# Substitutions in a minibinder against a Fusarium oxysporum Zn(2)-C6 protein

The starting design was an 87-residue helical minibinder modelled against a Zn(2)-C6 fungal-type domain-containing protein from Fusarium oxysporum, whose sequence here may represent a single domain.

Target sequence: MATYQGCWSCRVRRMTCDRRRPVCGICDTLHITCHTGSRRPPWLDGGAQQARVAATLKEEVRQAAAHRRQRAHILYPEERSSPNASHNDDD

Starting design: SLRIFKRIARELVRDLKKAKSNREASRAILRAGRRLRREGFSDEVVNLFMAEALEVVDEVKGEGIDDALDILEKSGFSEVIKVLKNQ

The two are predicted to dock like this:
Amino acid sequence: MATYQGCWSCRVRRMTCDRRRPVCGICDTLHITCHTGSRRPPWLDGGAQQARVAATLKEEVRQAAAHRRQRAHILYPEERSSPNASHNDDD
Amino acid sequence: SLRIFKRIARELVRDLKKAKSNREASRAILRAGRRLRREGFSDEVVNLFMAEALEVVDEVKGEGIDDALDILEKSGFSEVIKVLKNQ
Repeated sequence: MATYQGCWSCRVRRMTCDRRRPVCGICDTLHITCHTGSRRPPWLDGGAQQARVAATLKEEVRQAAAHRRQRAHILYPEERSSPNASHNDDD
Repeated sequence: SLRIFKRIARELVRDLKKAKSNREASRAILRAGRRLRREGFSDEVVNLFMAEALEVVDEVKGEGIDDALDILEKSGFSEVIKVLKNQ
């Protein structure tokens, strides 16, 4: 039995999806691409295309987490005086 | 309100330690987020709480997850509590 009642991003990440539209709660919370649509995407092939999409999503998670930690340093600068962050994005 | 947040957070960590799959873990996280919203916590607090929990589930698979959850409970909720106290 196929379990694809959520978005395809949650499917490849093996996460439960809350099915919120237009961006599900998981993807919105993580600030990652929410792959949606009623049809199974061609890249969901169990092979190289799927692996690339999954890797891209994982990198998106890492980028969003890094930005969140960077913002926390700006708002709560307990350790900031010595080390420079490699990403000095705006807050 | 801080007491309610800490209770929901503690229960989530307990549920995550029992979860046998990412699906169970993410379901528990979604449920905890809905509970916080029903209690009136802001979207900023709820989203940060859920993001930290989801990040742990995404980063740690298998045998290291109990240790990661202990660290999350110790440090990650402190960051959310800081945000909560500034609202």

The binder's second helix lay against the target's loop of Arg14, Met15 and Thr16. Its third helix covered the target's Ile26, Thr29 and Leu30 and presented acidic side chains to the target's Arg13, Arg62, Arg68 and Arg69, while its fourth reached the target's Tyr76.

All structures were computed, and each substitution's effect on binding was likewise calculated rather than measured. Every variant was built from, and compared with, the best design so far, called the template. Residues belong to the binder unless assigned to the target.

## Tyrosine in place of Asn22 and Asp58, leucine in place of Ser26, tryptophan in place of Leu48

Asn22 and Ser26 rested against the target's Met15, and the serine hydrogen-bonded to the backbone of its Thr16. Leu48 touched the target's Arg68, and Asp58 formed a salt bridge with its Arg13. Predicted binding was far weaker, and the model could not place the binder reliably. The added bulk and lost polar bonds were plausible causes, but no single substitution could be blamed.

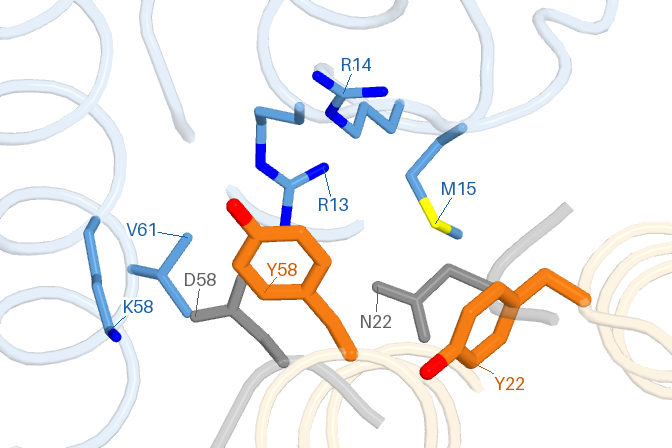
Tyrosine in place of Asp58 and Asn22 near the target's Arg13, Met15 and Lys58, with old side chains gray, new ones orange and target residues blue. Dashes in these pictures mark polar contacts in a single prediction; a bond that most other predictions lack is treated as absent in the text.

## Arginine in place of Glu59

Glu59, in the third helix, formed a salt bridge with the target's Arg62. The variant outperformed the starting design in silico and became the template. The arginine only grazed the target's Lys58, but Ser26 gained a further hydrogen bond to the target's Thr16, and Val83 and Asn86 settled against its Tyr76. The old salt bridge was evidently dispensable, and the benefit may have come from a small adjustment of the whole interface.

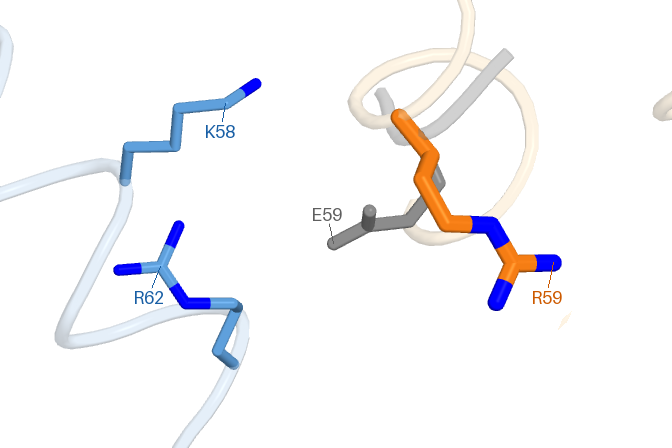
Arginine in place of Glu59, with the target's Lys58 and Arg62.

## Leucine in place of Met50, aspartate in place of Glu52

Both third-helix residues made marginal contact, Met50 with the target's Thr29 and Glu52 with its Arg68 and Arg69. Predicted binding was essentially unchanged, and the template was retained. Leu50 stayed marginal, while Asp52 formed a salt bridge with the target's Arg68 and the backbone of Ala51 hydrogen-bonded to it. Arg23 and Ser26 lost hydrogen bonds to the target's Thr16, perhaps cancelling those gains.

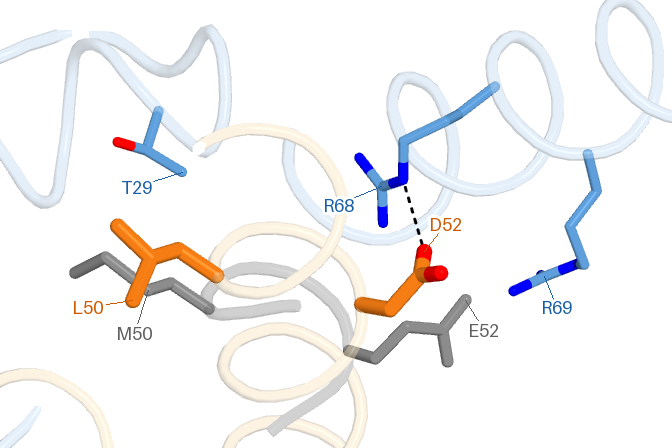
Aspartate in place of Glu52 and leucine in place of Met50, with the target's Thr29, Arg68 and Arg69.

## Leucine in place of Ala51

Ala51, in the third helix, sat against the target's Arg68. The variant was inferior by the score. Leucine reached the target's Thr29 and Leu30 as well, and the second helix picked up contacts, but Ser26 lost a hydrogen bond to the target's Thr16 and Asp58 lost one to its Lys58. The larger side chain probably disturbed the seating of the helices.

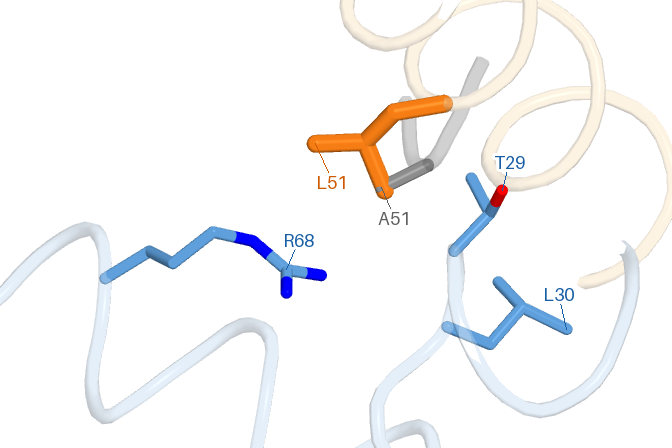
Leucine in place of Ala51, with the target's Thr29, Leu30 and Arg68.

## Valine in place of Leu2, tyrosine in place of Arg23

Leu2, in the first helix, had no lasting contact with the target. Arg23 lay on the target's Arg14 and hydrogen-bonded through its backbone to the target's Thr16. Predicted binding was stronger, and both substitutions were carried forward.

Tyr23 kept those contacts, added packing on the target's Met15 and bonded backbone to backbone with its Arg14. Elsewhere, Glu52 paired with the target's Arg68. An uncharged ring should suit this basic loop better than another arginine, making tyrosine the likelier contributor, although Val2, still outside the interface, was not tested separately.

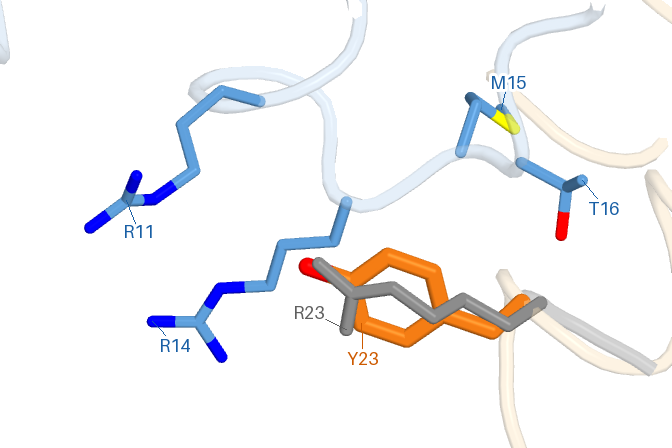
Tyrosine in place of Arg23, with the target's Arg11, Arg14, Met15 and Thr16.

## Proline in place of Tyr23, leucine in place of Asp58

Tyr23 held the target's loop through both ring and backbone, and Asp58 formed salt bridges with the target's Arg13 and Lys58. The variant underperformed severely in silico, with no dependable binding arrangement. Proline lacks a backbone amide hydrogen and leucine cannot pair with a charge, so either could have removed an anchor.

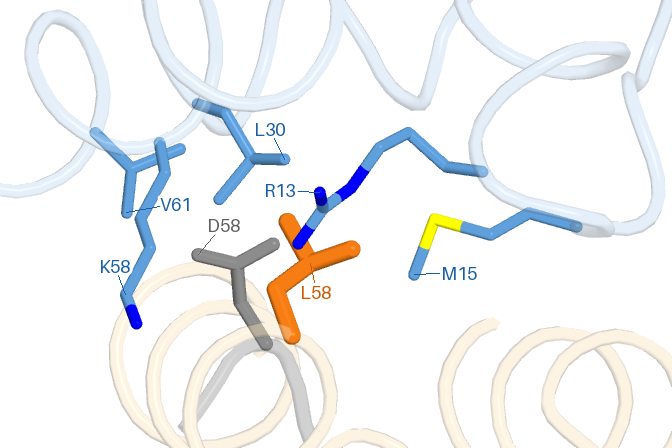
Leucine in place of Asp58, with the target's Arg13, Lys58 and Val61.

## Valine in place of Ser26, lysine in place of Glu52, tyrosine in place of Glu55, glutamine in place of Asn86

Ser26 hydrogen-bonded to the target's Thr16, both glutamates paired with its Arg68 and Arg69, and Asn86 touched its Tyr76. The variant was far inferior by the score, and its position on the target was uncertain. Losing a hydroxyl and both acids, while setting lysine near arginines, probably contributed, though the effects were inseparable.

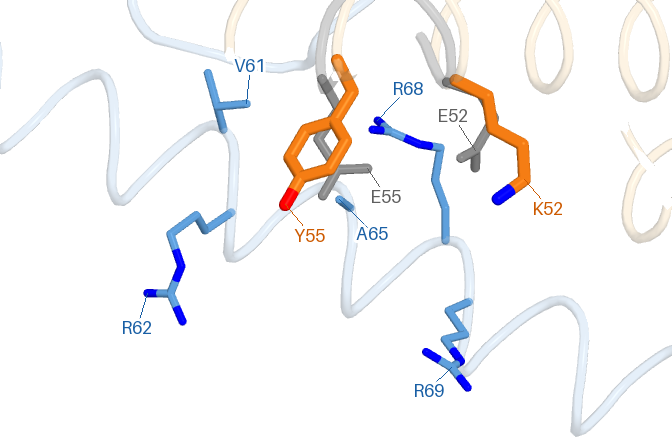
Tyrosine in place of Glu55 and lysine in place of Glu52, with the target's Ala65, Arg68 and Arg69.

## Tryptophan in place of Tyr23, tyrosine in place of Leu30

In the second helix, Tyr23 covered the target's Arg14 and Met15, and Leu30 touched its Thr16, Asp18 and Ile26. Predicted binding was weaker. Trp23 kept the backbone bond to the target's Arg14 but packed on its Thr16 instead, and Tyr30 no longer reached its Asp18. The larger side chains apparently fitted less well, although neither was tested alone.

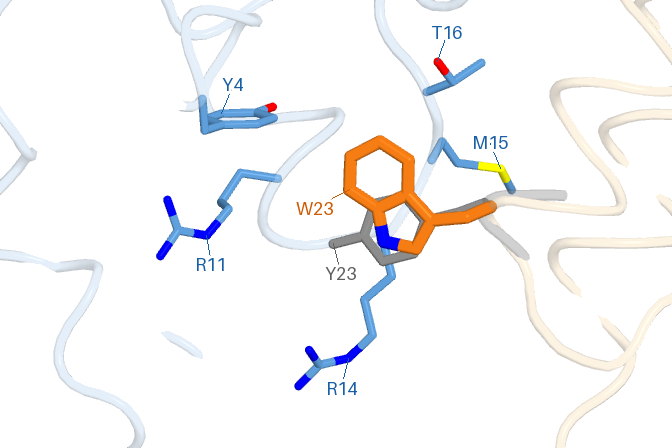
Tryptophan in place of Tyr23, with the target's Arg14, Met15 and Thr16.

## Glutamate in place of Asp58

Asp58 bridged the target's Arg13 and Lys58 and also made a backbone hydrogen bond with that lysine. Lengthening it gave a variant that underperformed in silico. Glutamate still paired with the target's Arg13 but merely packed against its Lys58 and Val61, and Glu52 lost its salt bridge to the target's Arg69. Since the charge was preserved, side-chain length appeared to matter here.

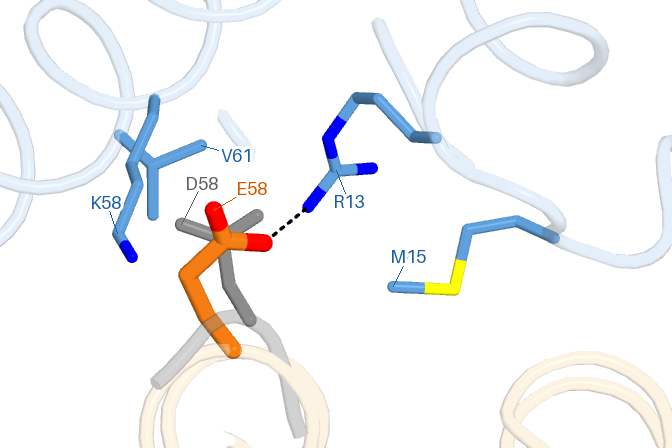
Glutamate in place of Asp58, with the target's Arg13, Lys58 and Val61.

## Aspartate in place of Asn47

Asn47, in the third helix, only brushed the target's Thr29. By the score, the variant was inferior to the template. Aspartate made the same faint contact, so the contacts did not explain the loss.

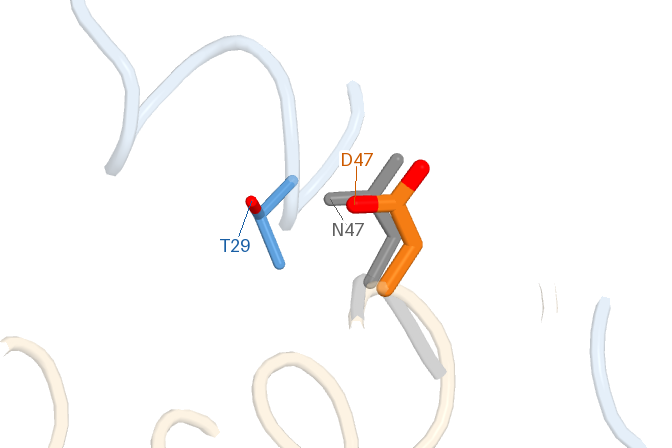
Aspartate in place of Asn47, beside the target's Thr29.

## Glutamine in place of Ser26, aspartate in place of Leu48, tryptophan in place of Glu52, histidine in place of Lys82

Ser26 bonded to the target's Thr16, Leu48 lay along its Arg68, Glu52 paired with its Arg68 and Arg69, and Lys82 touched its Tyr76. Predicted binding was much weaker, and no trustworthy complex emerged. With all three contacting helices altered together, the cause could not be located.

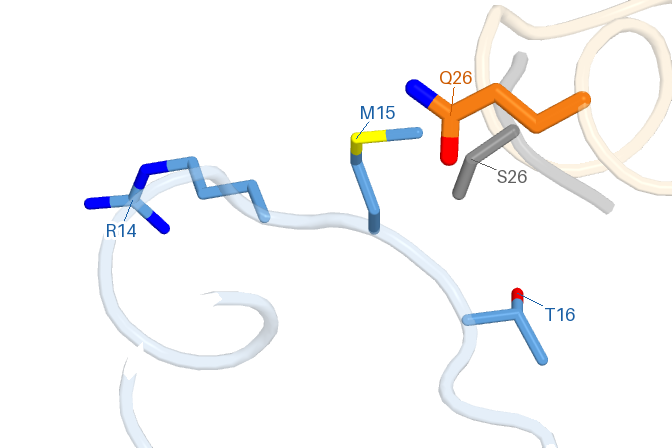
Glutamine in place of Ser26, with the target's Arg14, Met15 and Thr16.

## Glutamate in place of Ile71, arginine in place of Lys85

Neither fourth-helix residue touched the target consistently. The variant was superior by the score and became the template. The new side chains also stayed clear of the target, while Asn22 gained packing on the target's Met15 and Glu52 lost its salt bridge to the target's Arg69. These shifts offered no clear explanation, and the effect may have been indirect.

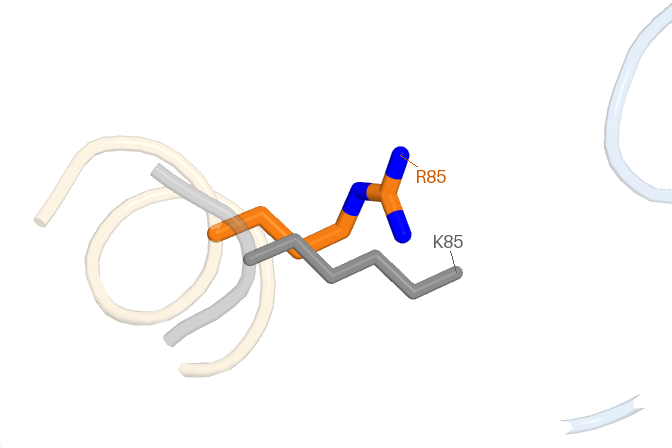
Arginine in place of Lys85, with no target residue near enough to be drawn.

## Leucine in place of Lys61

Lys61, in the loop after the third helix, lay near the like charge of the target's Lys58. The variant underperformed in silico. Leucine made no persistent target contact, and Arg27 gained packing on the target's Thr16. Removing the apparent repulsion was therefore not enough, possibly because a hydrophobic residue suited this loop poorly.

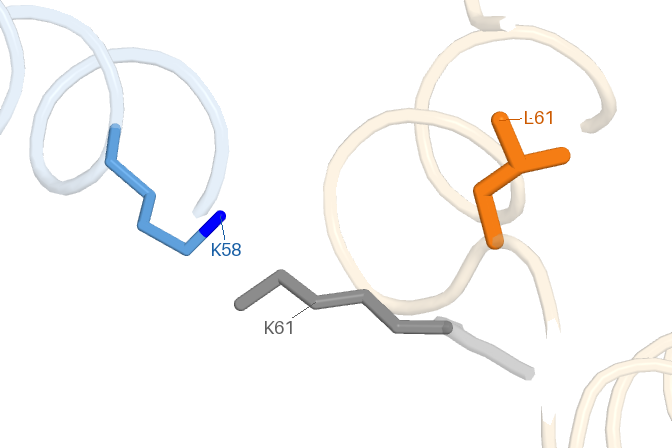
Leucine in place of Lys61, near the target's Lys58.

## Glycine in place of Arg27, aspartate in place of Leu48

Arg27 skimmed the target's Thr16, and Leu48 rested on its Arg68. Predicted binding was far weaker. Both contacts persisted and Glu52 regained its salt bridge to the target's Arg69, but Asp48 formed none with the arginine it touched. Glycine may have destabilized the second helix, or aspartate may have been a poor substitute for leucine's nonpolar surface.

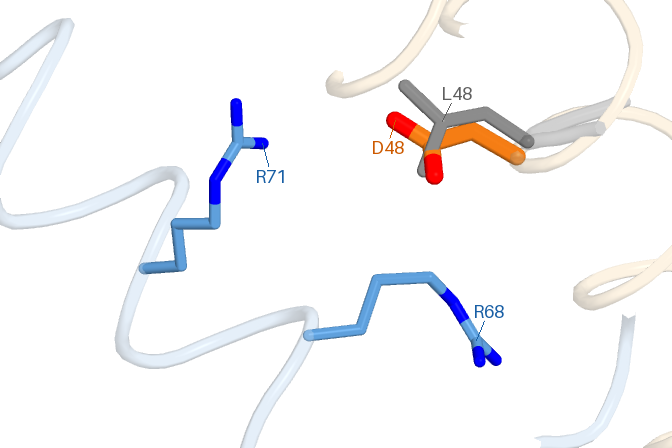
Aspartate in place of Leu48, with the target's Arg68 and Arg71.

## Lysine in place of Ala51, threonine in place of Val83

Ala51 touched the target's Arg68, and Val83 its Tyr76. The variant was greatly inferior by the score. The binder adopted a different pose, with Lys51 grazing the target's Ile74 and Leu75 and Thr83 out of steady contact. As with leucine earlier, position 51 seemed to lack room for a larger residue, though threonine may have shared responsibility.

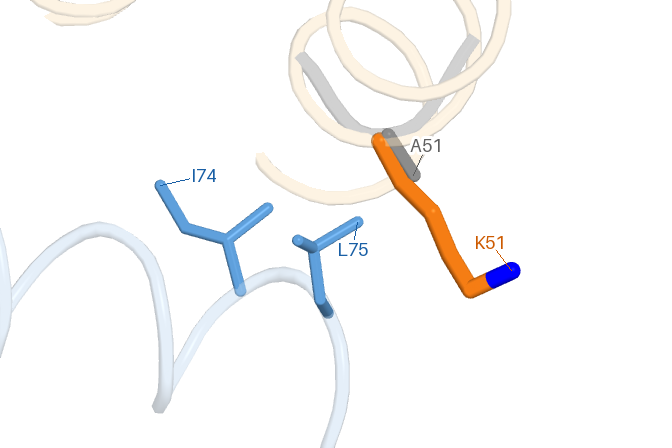
Lysine in place of Ala51, with the old binder laid onto the new pose and the target's Ile74 and Leu75 drawn.

## Tryptophan in place of Leu30, leucine in place of Lys82

Leu30 packed against the target's Ile26, while Lys82 had only glancing contact with its Tyr76 and Glu78. The variant underperformed by a wide margin in silico. Trp30 touched the target's Gly25 and Ile26, and Leu82 lay against its Glu79. A bulky ring at position 30 may again have fitted badly, and leucine offered no charge to the target's acidic residues.

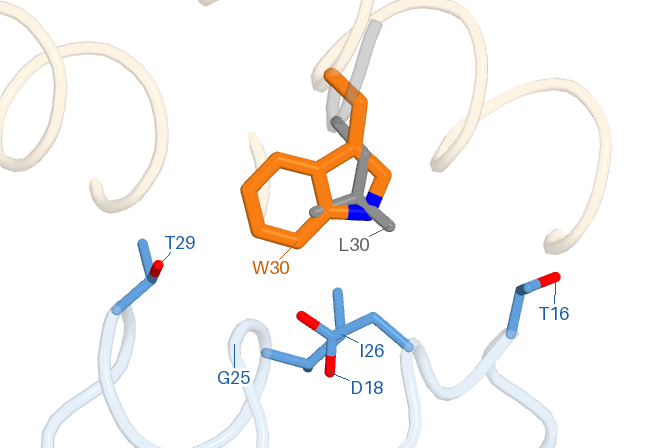
Tryptophan in place of Leu30, with the target's Thr16, Gly25 and Ile26.

## Isoleucine in place of Val45, glutamate in place of Lys61, leucine in place of Glu79, arginine in place of Lys82

Val45 had no regular target contact, and Lys61 lay near the target's Lys58. In the fourth helix, Glu79 just reached the target's Ala72, and Lys82 its Tyr76 and Glu78. The variant outperformed the template in silico, and all four substitutions were kept.

Leu79 packed on the target's Arg69 and Ala72. Arg82 hydrogen-bonded to the backbone of the target's Tyr76 and formed a salt bridge with its Glu78. Ile45 and Glu61 made no steady contact, though the like-charge pairing disappeared. Firmer attachment of the fourth helix was a reasonable explanation, but no substitution was isolated.

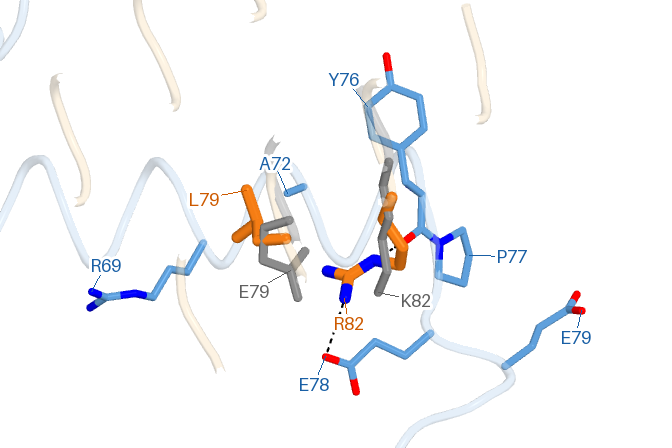
Arginine in place of Lys82 and leucine in place of Glu79, with the target's Arg69, Ala72, Tyr76 and Glu78.

## Lysine in place of Glu55

Glu55 rested on the target's Val61 and Ala65. Reversing its charge left predicted binding far weaker. Lysine still touched the target's Ala65 but lay close to its Arg69, and Asp58 lost its backbone bond to the target's Lys58 and its packing on the target's Val61. Repulsion probably shifted the helix, and new polar contacts from Glu44 and Glu61 did not compensate.

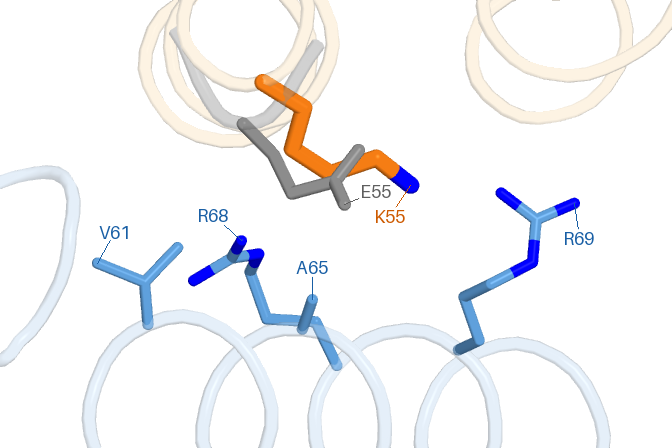
Lysine in place of Glu55, with the target's Val61, Ala65, Arg68 and Arg69.

## Threonine in place of Ser26, glycine in place of Leu54

Ser26 hydrogen-bonded to the target's Thr16, and Leu54 covered its Ile26, Thr29 and Leu30. The variant was far inferior by the score. Thr26 packed on the target's Thr16 and Ile26 without the serine's hydrogen bonds, and Gly54 scarcely reached the target's Leu30. The loss of polar anchoring, of hydrophobic packing, or of both probably accounted for the result.

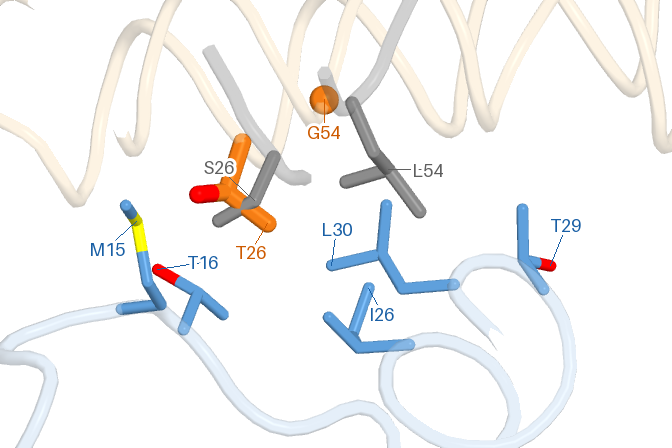
Threonine in place of Ser26 and glycine in place of Leu54, with the target's Thr16, Ile26, Thr29 and Leu30.

## The final design and the preferences of the target

The best design overall carried Val2, Tyr23, Ile45, Arg59, Glu61, Glu71, Leu79, Arg82 and Arg85. It was far superior to the starting design by the score, and its interface was predicted with confidence.

Final design: SVRIFKRIARELVRDLKKAKSNYEASRAILRAGRRLRREGFSDEIVNLFMAEALEVVDRVEGEGIDDALDELEKSGFSLVIRVLRNQ

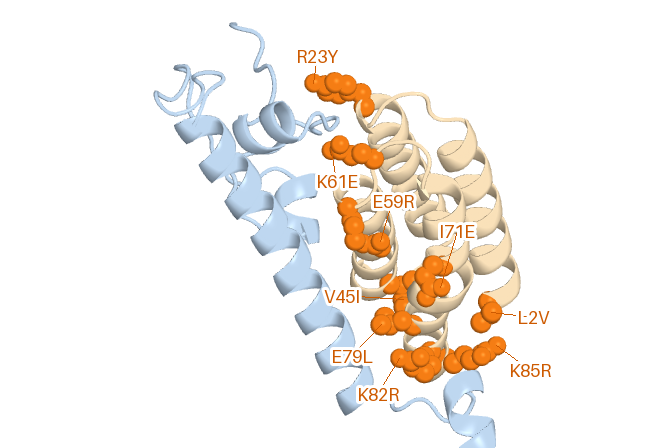
The final complex, with the target pale blue, the binder pale orange and side chains that differ from the start as orange spheres.

Against the target's loop from Arg14 to Thr16, the predictions favored tyrosine at position 23 and a small hydrogen-bonding serine at 26, with Asn22 and Val57 flanking the target's Met15. Leucines at 30 and 54 suited the patch around the target's Ile26, and Leu48 and a small Ala51 lay against its Arg68. The target's basic face favored acids: the short Asp58 for its Arg13 and Lys58, and glutamates at 52 and 55 near its Arg68 and Arg69. On the fourth helix, the preferred combination set Leu79 on the target's Ala72, Arg82 by its Glu78, and Val83 and Asn86 on its Tyr76.

The predictions most directly disfavored a positive charge at 55, a longer acid at 58, added bulk at 51, aspartate at 47 and leucine at 61. Evidence from combined substitutions also argued against replacing Ser26, placing aromatics at 30 or aspartate at 48, and putting glycine or proline into the contacting helices.